User: How can a minibinder grip a site that mixes acidic and polar helices with hydrophobic patches on strands?

The target is a putative Pseudoalteromonas acetyltransferase: MKININAIQGEDADAIERLMREVSEADVLPNFSQLGKDTYLNEIIPEVTQVMCNANFVGAKALINGELIGFALLRDGNYLTHLFVAKSAQGKGVGRQLLDTVLASTSAAQISLCSSLNAASFYLALGFQATGQEAQKNGIRFVPMKLDRT

The starting binder is: ESELERAMRRYLERAREHGFLSEEERRELRRTFEDFLAGRISHREAKRRIREIIRRAIKRRPEMMRVQSEIFFESGLDRFFPFGYDYFNAYQ

Here is the predicted structure of the unmutated complex.
């Protein structure tokens, strides 16, 4: 099956939030305090539907047979706010393709992100480097990272 | 009239002009702005209400997503109710 990468559309809102919730419950939330879980579930996940609509974001979605299997959102051409791939599609290069797609929209020399703990190794393999120690905000744990591009 | 009040008014006017928000949704949003300005709800609660109103409008008319994002930025409302800042992503 071929992976199709397209621009995010308004119809995608429910599927995007659902995908983010499913992946986060499996891979992100187990490392959080109860405060962090509550903040993430009640504020961060639902906010994705507004973020995807905002003009300063560039978004891409990945489909297999018309089914949403991943998405990415880039803010201000220099900050990766979201990158999620369905559990069934992980390990198949989908995350790399989504990242490459949104990064093609910008000439910024540096791309920043705050990685979940489980994803830091993925970003390291793609050339990102940690810019600080593991940190915490409102019970949410993350690693700040940056990619320098030529 | 503050810069925030101008941004709120401009957004509502443009949403009406494009037909993006229903009359009910415009009333809900106006009440949200009034409650926030009066200190009856927090900034966090105001953001939550704004997000839910816009989500309903986009769900009803998904083709309006670009128009909504343009008027949100053009109005200046994004400066007062930013979404997607100070958050992190999760890979996969």
């Amino acid at each position: 099956m071929k992976i199709n990468i397209n621009a995010i559309q308004g119809e995608d809102a429910d599927a995007i939030e659902r995908l983010m919730r499913e992946v986060s419950e499996a891979d992100v939330l187990p490392n959080f305090s109860q405060l962090g879980k509550d903040t993430y579930l009640n504020e961060i996940i639902p906010e994705v539907t507004q973020v995807m609509c905002n003009a300063n974001f560039v978004g891409a979605k990945a489909l297999i047979n018309g089914e949403l299997i991943g998405f990415a959102l880039l803010r201000d051409g220099n900050y990766l706010t979201h990158l999620f791939v369905a559990k069934s599609a992980q390990g198949k290069g989908v995350g790399r393709q989504l990242l490459d797609t949104v990064l093609a929209s910008t000439s910024a020399a540096q791309i920043s992100l705050c990685s979940s703990l489980n994803a830091a190794s993925f970003y390291l393999a793609l050339g990102f480097q940690a810019t600080g120690q593991e940190a915490q905000k409102n019970g949410i744990r993350f690693v700040p990272m940056k990619l320098d591009r030529t | 009239e503050s810069e925030l009040e101008r941004a709120m008014r401009r957004y509502l006017e443009r949403a009406r002009e494009h037909g993006f928000l229903s009359e009910e949704e415009r009333r809900e949003l106006r009440r949200t702005f009034e409650d926030f300005l009066a200190g009856r709800i927090s900034h966090r609660e105001a953001k939550r209400r704004i997000r839910e109103i816009i989500r309903r409008a986009i769900k009803r008319r998904p083709e309006m997503m670009r128009v909504q994002s343009e008027i949100f930025f053009e109005s200046g409302l994004d400066r007062f109710f930013p979404f997607g800042y100070d958050y992190f992503n999760a890979y996969q």

Expert: It must compensate polar groups for the water they lose while fitting the greasy patches. All structures and binding effects here are computed predictions, not measurements.

User: What does the binder swap Q92M do? Terminal Gln92 touches target Val85 and pairs backbones with Leu83.

Expert: It is predicted to be neutral, so the start remains the running best. Methionine trades those contacts for target Phe122, perhaps an even exchange.

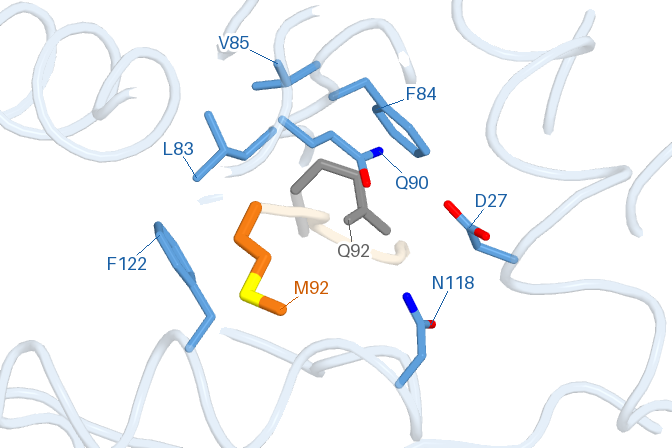
Q92M near target Leu83, Val85 and Phe122, with old side chains gray, new ones orange and target residues blue. The close-ups each come from a single predicted structure, whose polar contacts are dashed; only those that persist from model to model count as bonds in the text.

User: And R51V? In the binder's third helix, Arg51 lies against target Pro46 and Gln50.

Expert: This is predicted to boost binding greatly and becomes the running best. Valine keeps the Pro46 contact, while binder Arg44 gains hydrogen bonds to target Thr39 and Asn138. A compact hydrophobic side chain may seat the helix better.

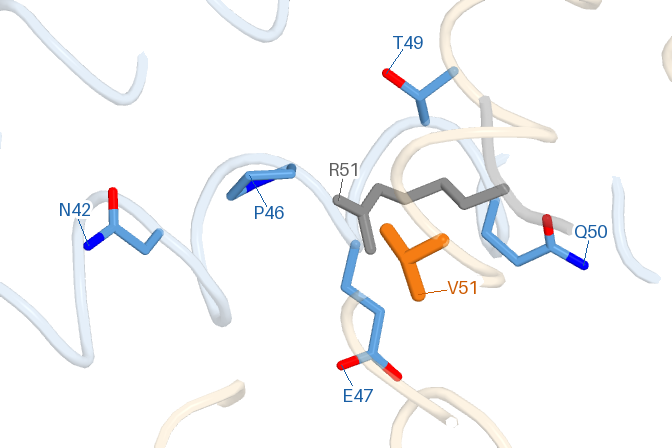
R51V beside target Pro46 and Gln50.

User: What about R44V, E63Q, Q68R and F73L together? Besides those bonds, Arg44 forms a salt bridge with target Glu43. Glu63 grazes target Glu11, Gln68 hydrogen-bonds to Gln50, and Phe73 touches Asn54.

Expert: The mutant is a far poorer predicted binder, with no reliable docking. Losing Arg44's polar bonds may contribute, but no swap is isolated.

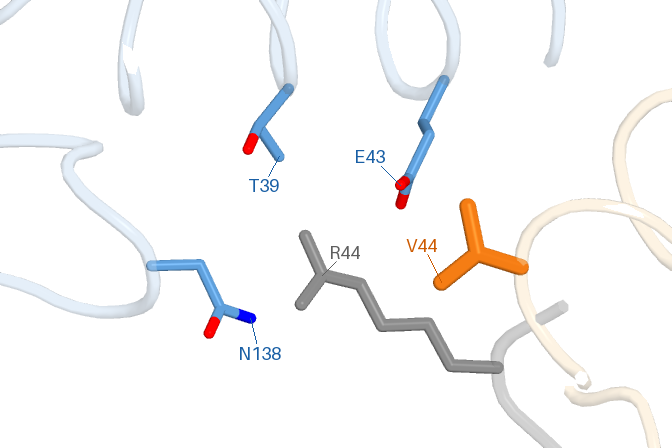
R44V near target Thr39, Glu43 and Asn138.

User: Suppose R44H comes with M65L, Y85D and F88W? Arg44 holds those same partners, and Met65 touches target Gly10, Met52 and Cys53. In the binder's tail, Tyr85 meets target Arg75 and Asp76, and Phe88 meets Ile140.

Expert: The set is predicted to be strongly deleterious, and its placement is uncertain. Aspartate near target Asp76 could be repelled, though any of the swaps might be responsible.

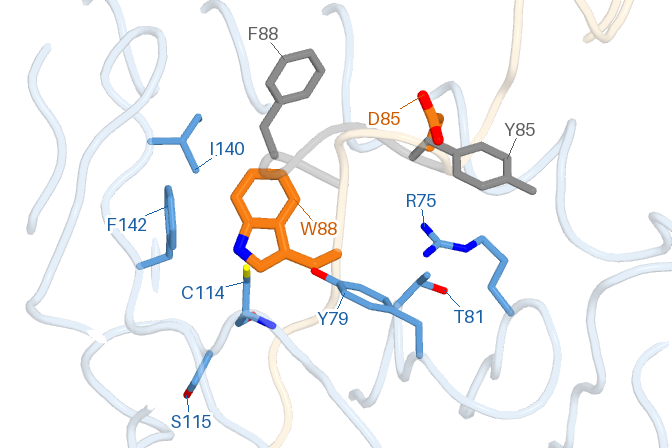
F88W and Y85D, overlaid on the earlier pose, near target Arg75 and Ile140.

User: Does D86N matter? Asp86, in the tail, has no consistent target partner.

Expert: It is predicted to diminish binding. Asparagine finds no partner either, and binder Lys47 loses its salt bridge to target Glu47. Local contacts don't explain the effect.

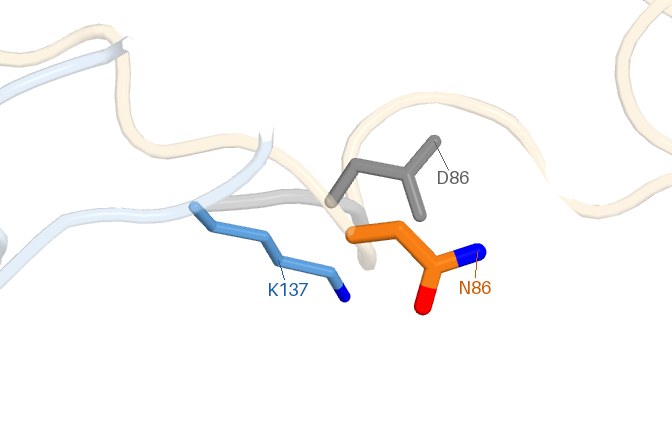
D86N near target Lys137.

User: How about Y85F? Tyr85 rests on target Arg75 and hydrogen-bonds to Asp76.

Expert: That is a poorer predicted binder. The ring still meets Arg75, but the Asp76 bond disappears. The hydroxyl probably matters, since new contacts further along the tail fail to compensate.

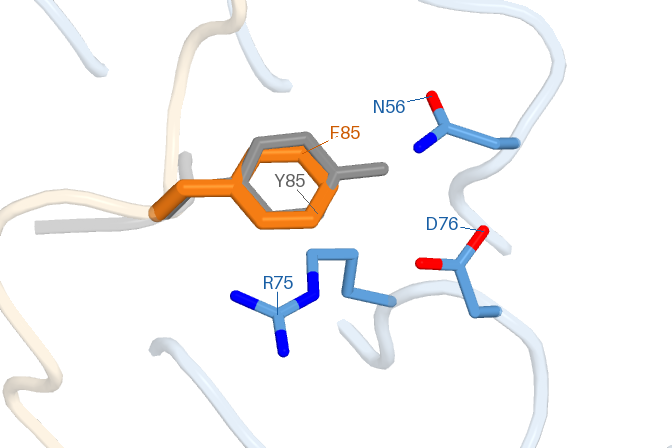
Y85F beside target Asn56, Arg75 and Asp76.

User: And F72I, in the fourth helix? Phe72 only brushes target Gln50.

Expert: It is predicted to be beneficial and joins R51V in the running best. Isoleucine just grazes target Gln50 and Asn54, so the contacts offer little explanation.

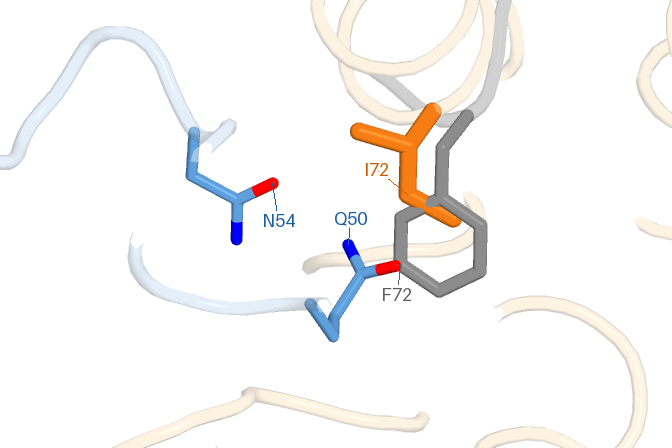
F72I near target Gln50 and Asn54.

User: What happens with F83Y? This tail phenylalanine sits against target Glu47 and Gln50.

Expert: The swap is predicted to be deleterious. Tyrosine keeps both contacts and hydrogen-bonds to Gln50, but binder Gln68 loses its own bond there, and Ser69 leaves target Asn54. The hydroxyl may simply displace an existing partner.

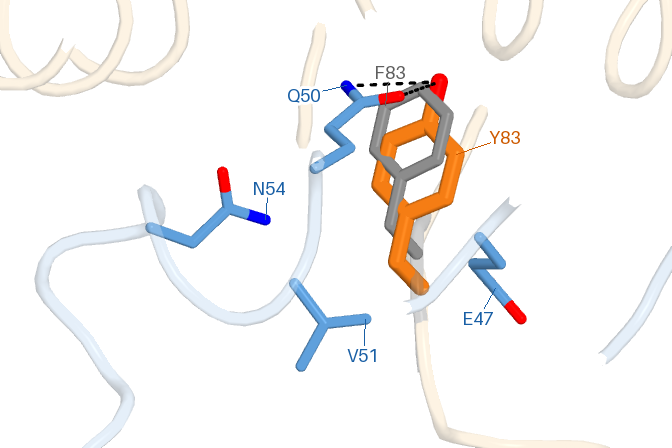
F83Y beside target Glu47 and Gln50.

User: Consider I54R, K59F, E63D and Y91L. Ile54 touches target Gln50, Lys59 pairs with Asp14 and Glu17, and Glu63 skims Glu11. Tyr91 contacts target Val23, Asp27 and Asn118, and pairs backbones with Leu83 and Phe84.

Expert: This mutant is a better predicted binder, and all four swaps enter the running best. Arg54 hydrogen-bonds to target Gln50, Phe59 covers Ala13, Asp14 and Thr49, and Asp63 still skims Glu11. Leu91 keeps the backbone bond to target Leu83 and nestles against Phe84. The new bond and packing may outweigh the lost salt bridges, but credit cannot be divided.

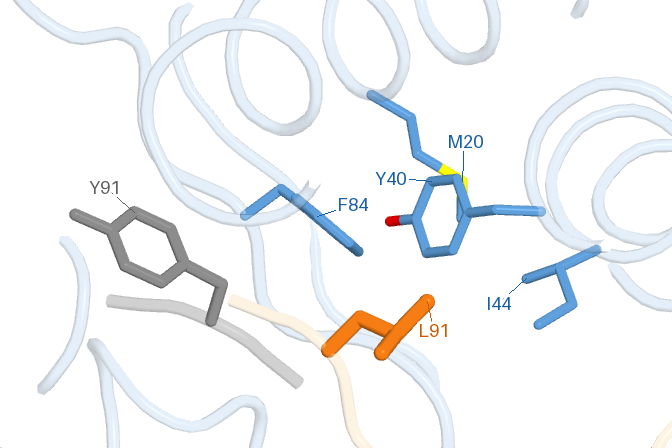
Y91L near target Phe84, with the old binder overlaid on the new pose.

User: What of V51R, F59K, Y85E and L91Y? Val51 touches target Pro46 and Gln50, Tyr85 bonds to Asn56 and Asp76, and Phe59 and Leu91 sit as just described.

Expert: Together they are predicted to diminish binding sharply. Arg51 reaches target Asn42's backbone and Lys59 regains Asp14, but Glu85 has no stable partner and Tyr91 shifts to target Tyr40 and Ile44. The tail may lose its anchors, though the causes are entangled.

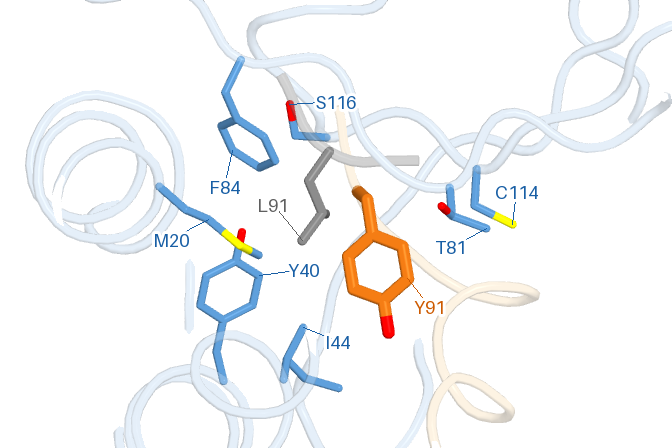
L91Y among target Tyr40, Ile44 and Phe84.

User: And S69Y? In the fourth helix, Ser69 hydrogen-bonds to target Asn54.

Expert: It is a much poorer predicted binder. Tyrosine presses on target Val51 and Asn54 without that bond, and binder Arg44 loses its salt bridge. The bulky ring probably pushes the binder out of position.

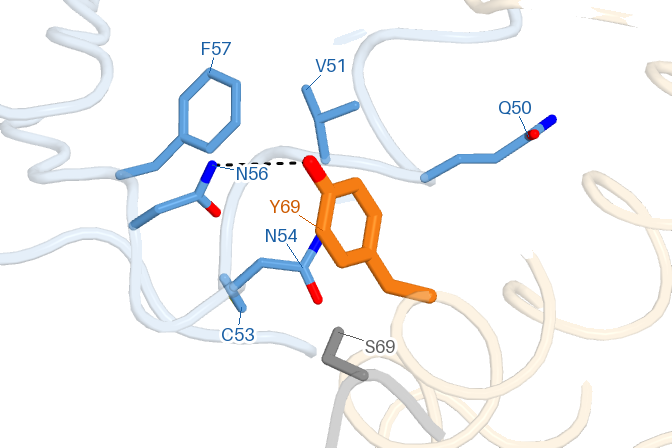
S69Y beside target Val51 and Asn54.

User: What does R44M do alone? Arg44 pairs with target Glu43 and hydrogen-bonds to Asn138.

Expert: It is predicted to be deleterious. Methionine still touches Glu43 but makes neither bond, suggesting that arginine's charged tip matters beyond its length.

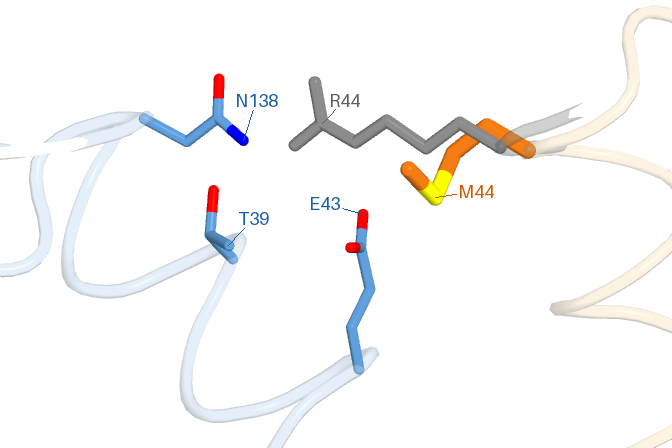
R44M near target Glu43 and Asn138.

User: How do K47E, Y85P, Y87L and L91R fare? Lys47 pairs with target Glu47, and Tyr87 touches Thr39 and Ile44 and bonds to Glu43. Tyr85 holds target Asn56 and Asp76, and Leu91 holds Leu83 and Phe84.

Expert: They are predicted to diminish binding severely, leaving no dependable pose. Charge repulsion and lost tyrosine hydrogen bonds are plausible causes that cannot be separated.

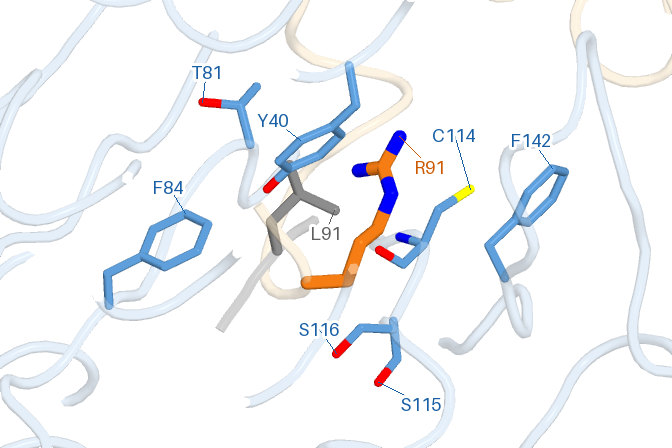
L91R near target Tyr40 and Phe84.

User: And V51R, D86S, A90R and L91R? Val51 and Leu91 sit as before, while the backbones of Asp86 and Ala90 bond to target Lys137 and Ser116, respectively.

Expert: This is a far poorer predicted binder, without a trustworthy placement. The arginines may crowd close-fitting positions, but none can be blamed individually.

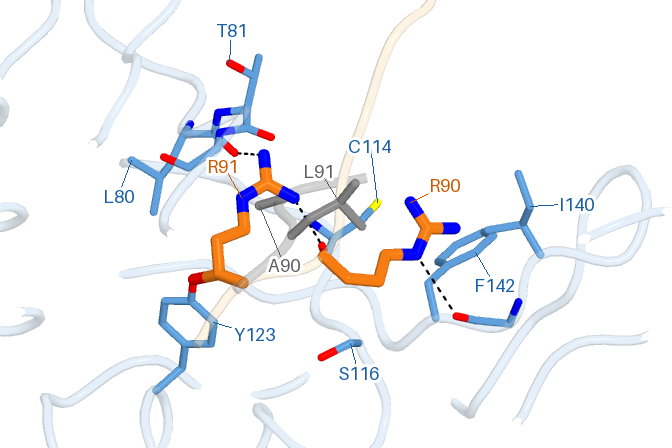
L91R and A90R near target Cys114 and Ser116.

User: What about Q92F? Gln92 now only brushes target Leu83, Phe84, Ala119 and Phe122.

Expert: It is predicted to be highly deleterious, and no convincing complex emerges. Such faint contacts don't explain why.

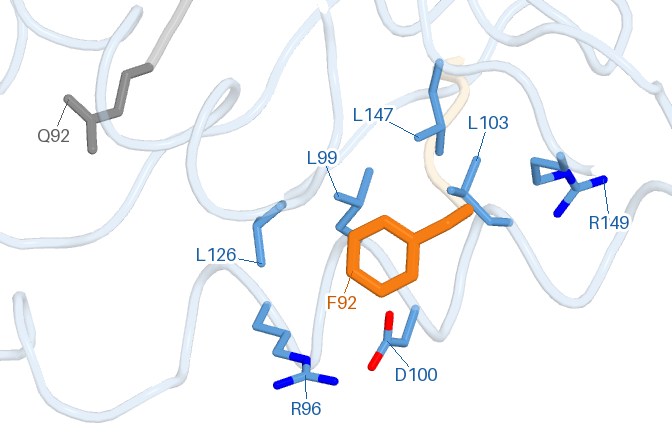
Q92F, overlaid on the earlier pose, with target Arg96, Leu99 and Leu126.

User: Which design comes out ahead, and what does this target want?

Expert: The overall best carries R51V, I54R, K59F, E63D, F72I and Y91L, and is a far better predicted binder than the start: ESELERAMRRYLERAREHGFLSEEERRELRRTFEDFLAGRISHREAKRRIVEIRRRAIFRRPDMMRVQSEIIFESGLDRFFPFGYDYFNALQ

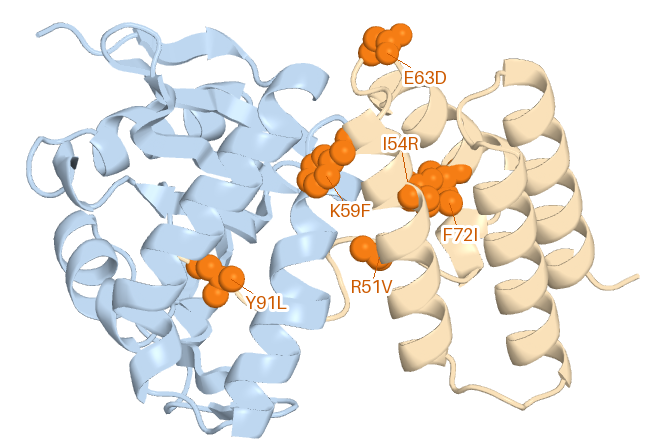
The final complex, target pale blue and binder pale orange, with changed side chains as orange spheres.

On the binder's helices, the predictions favor compact Val51 against target Pro46, small polar Ser69 at Asn54, and positive Arg44 and Lys47 facing Glu43 and Glu47, although Lys47 is never changed alone. In the tail, they favor Phe83 against target Gln50 and Tyr85 with its hydroxyl toward Asn56 and Asp76. Binder Ile72 and Asp86 are preferred for unclear reasons, while Arg54, Phe59 and Leu91 have support only as a group with Asp63.

The predictions argue against a large ring at binder position 69, phenylalanine at 92, an added hydroxyl at 83, and removing the charge at 44 or the hydroxyl at 85.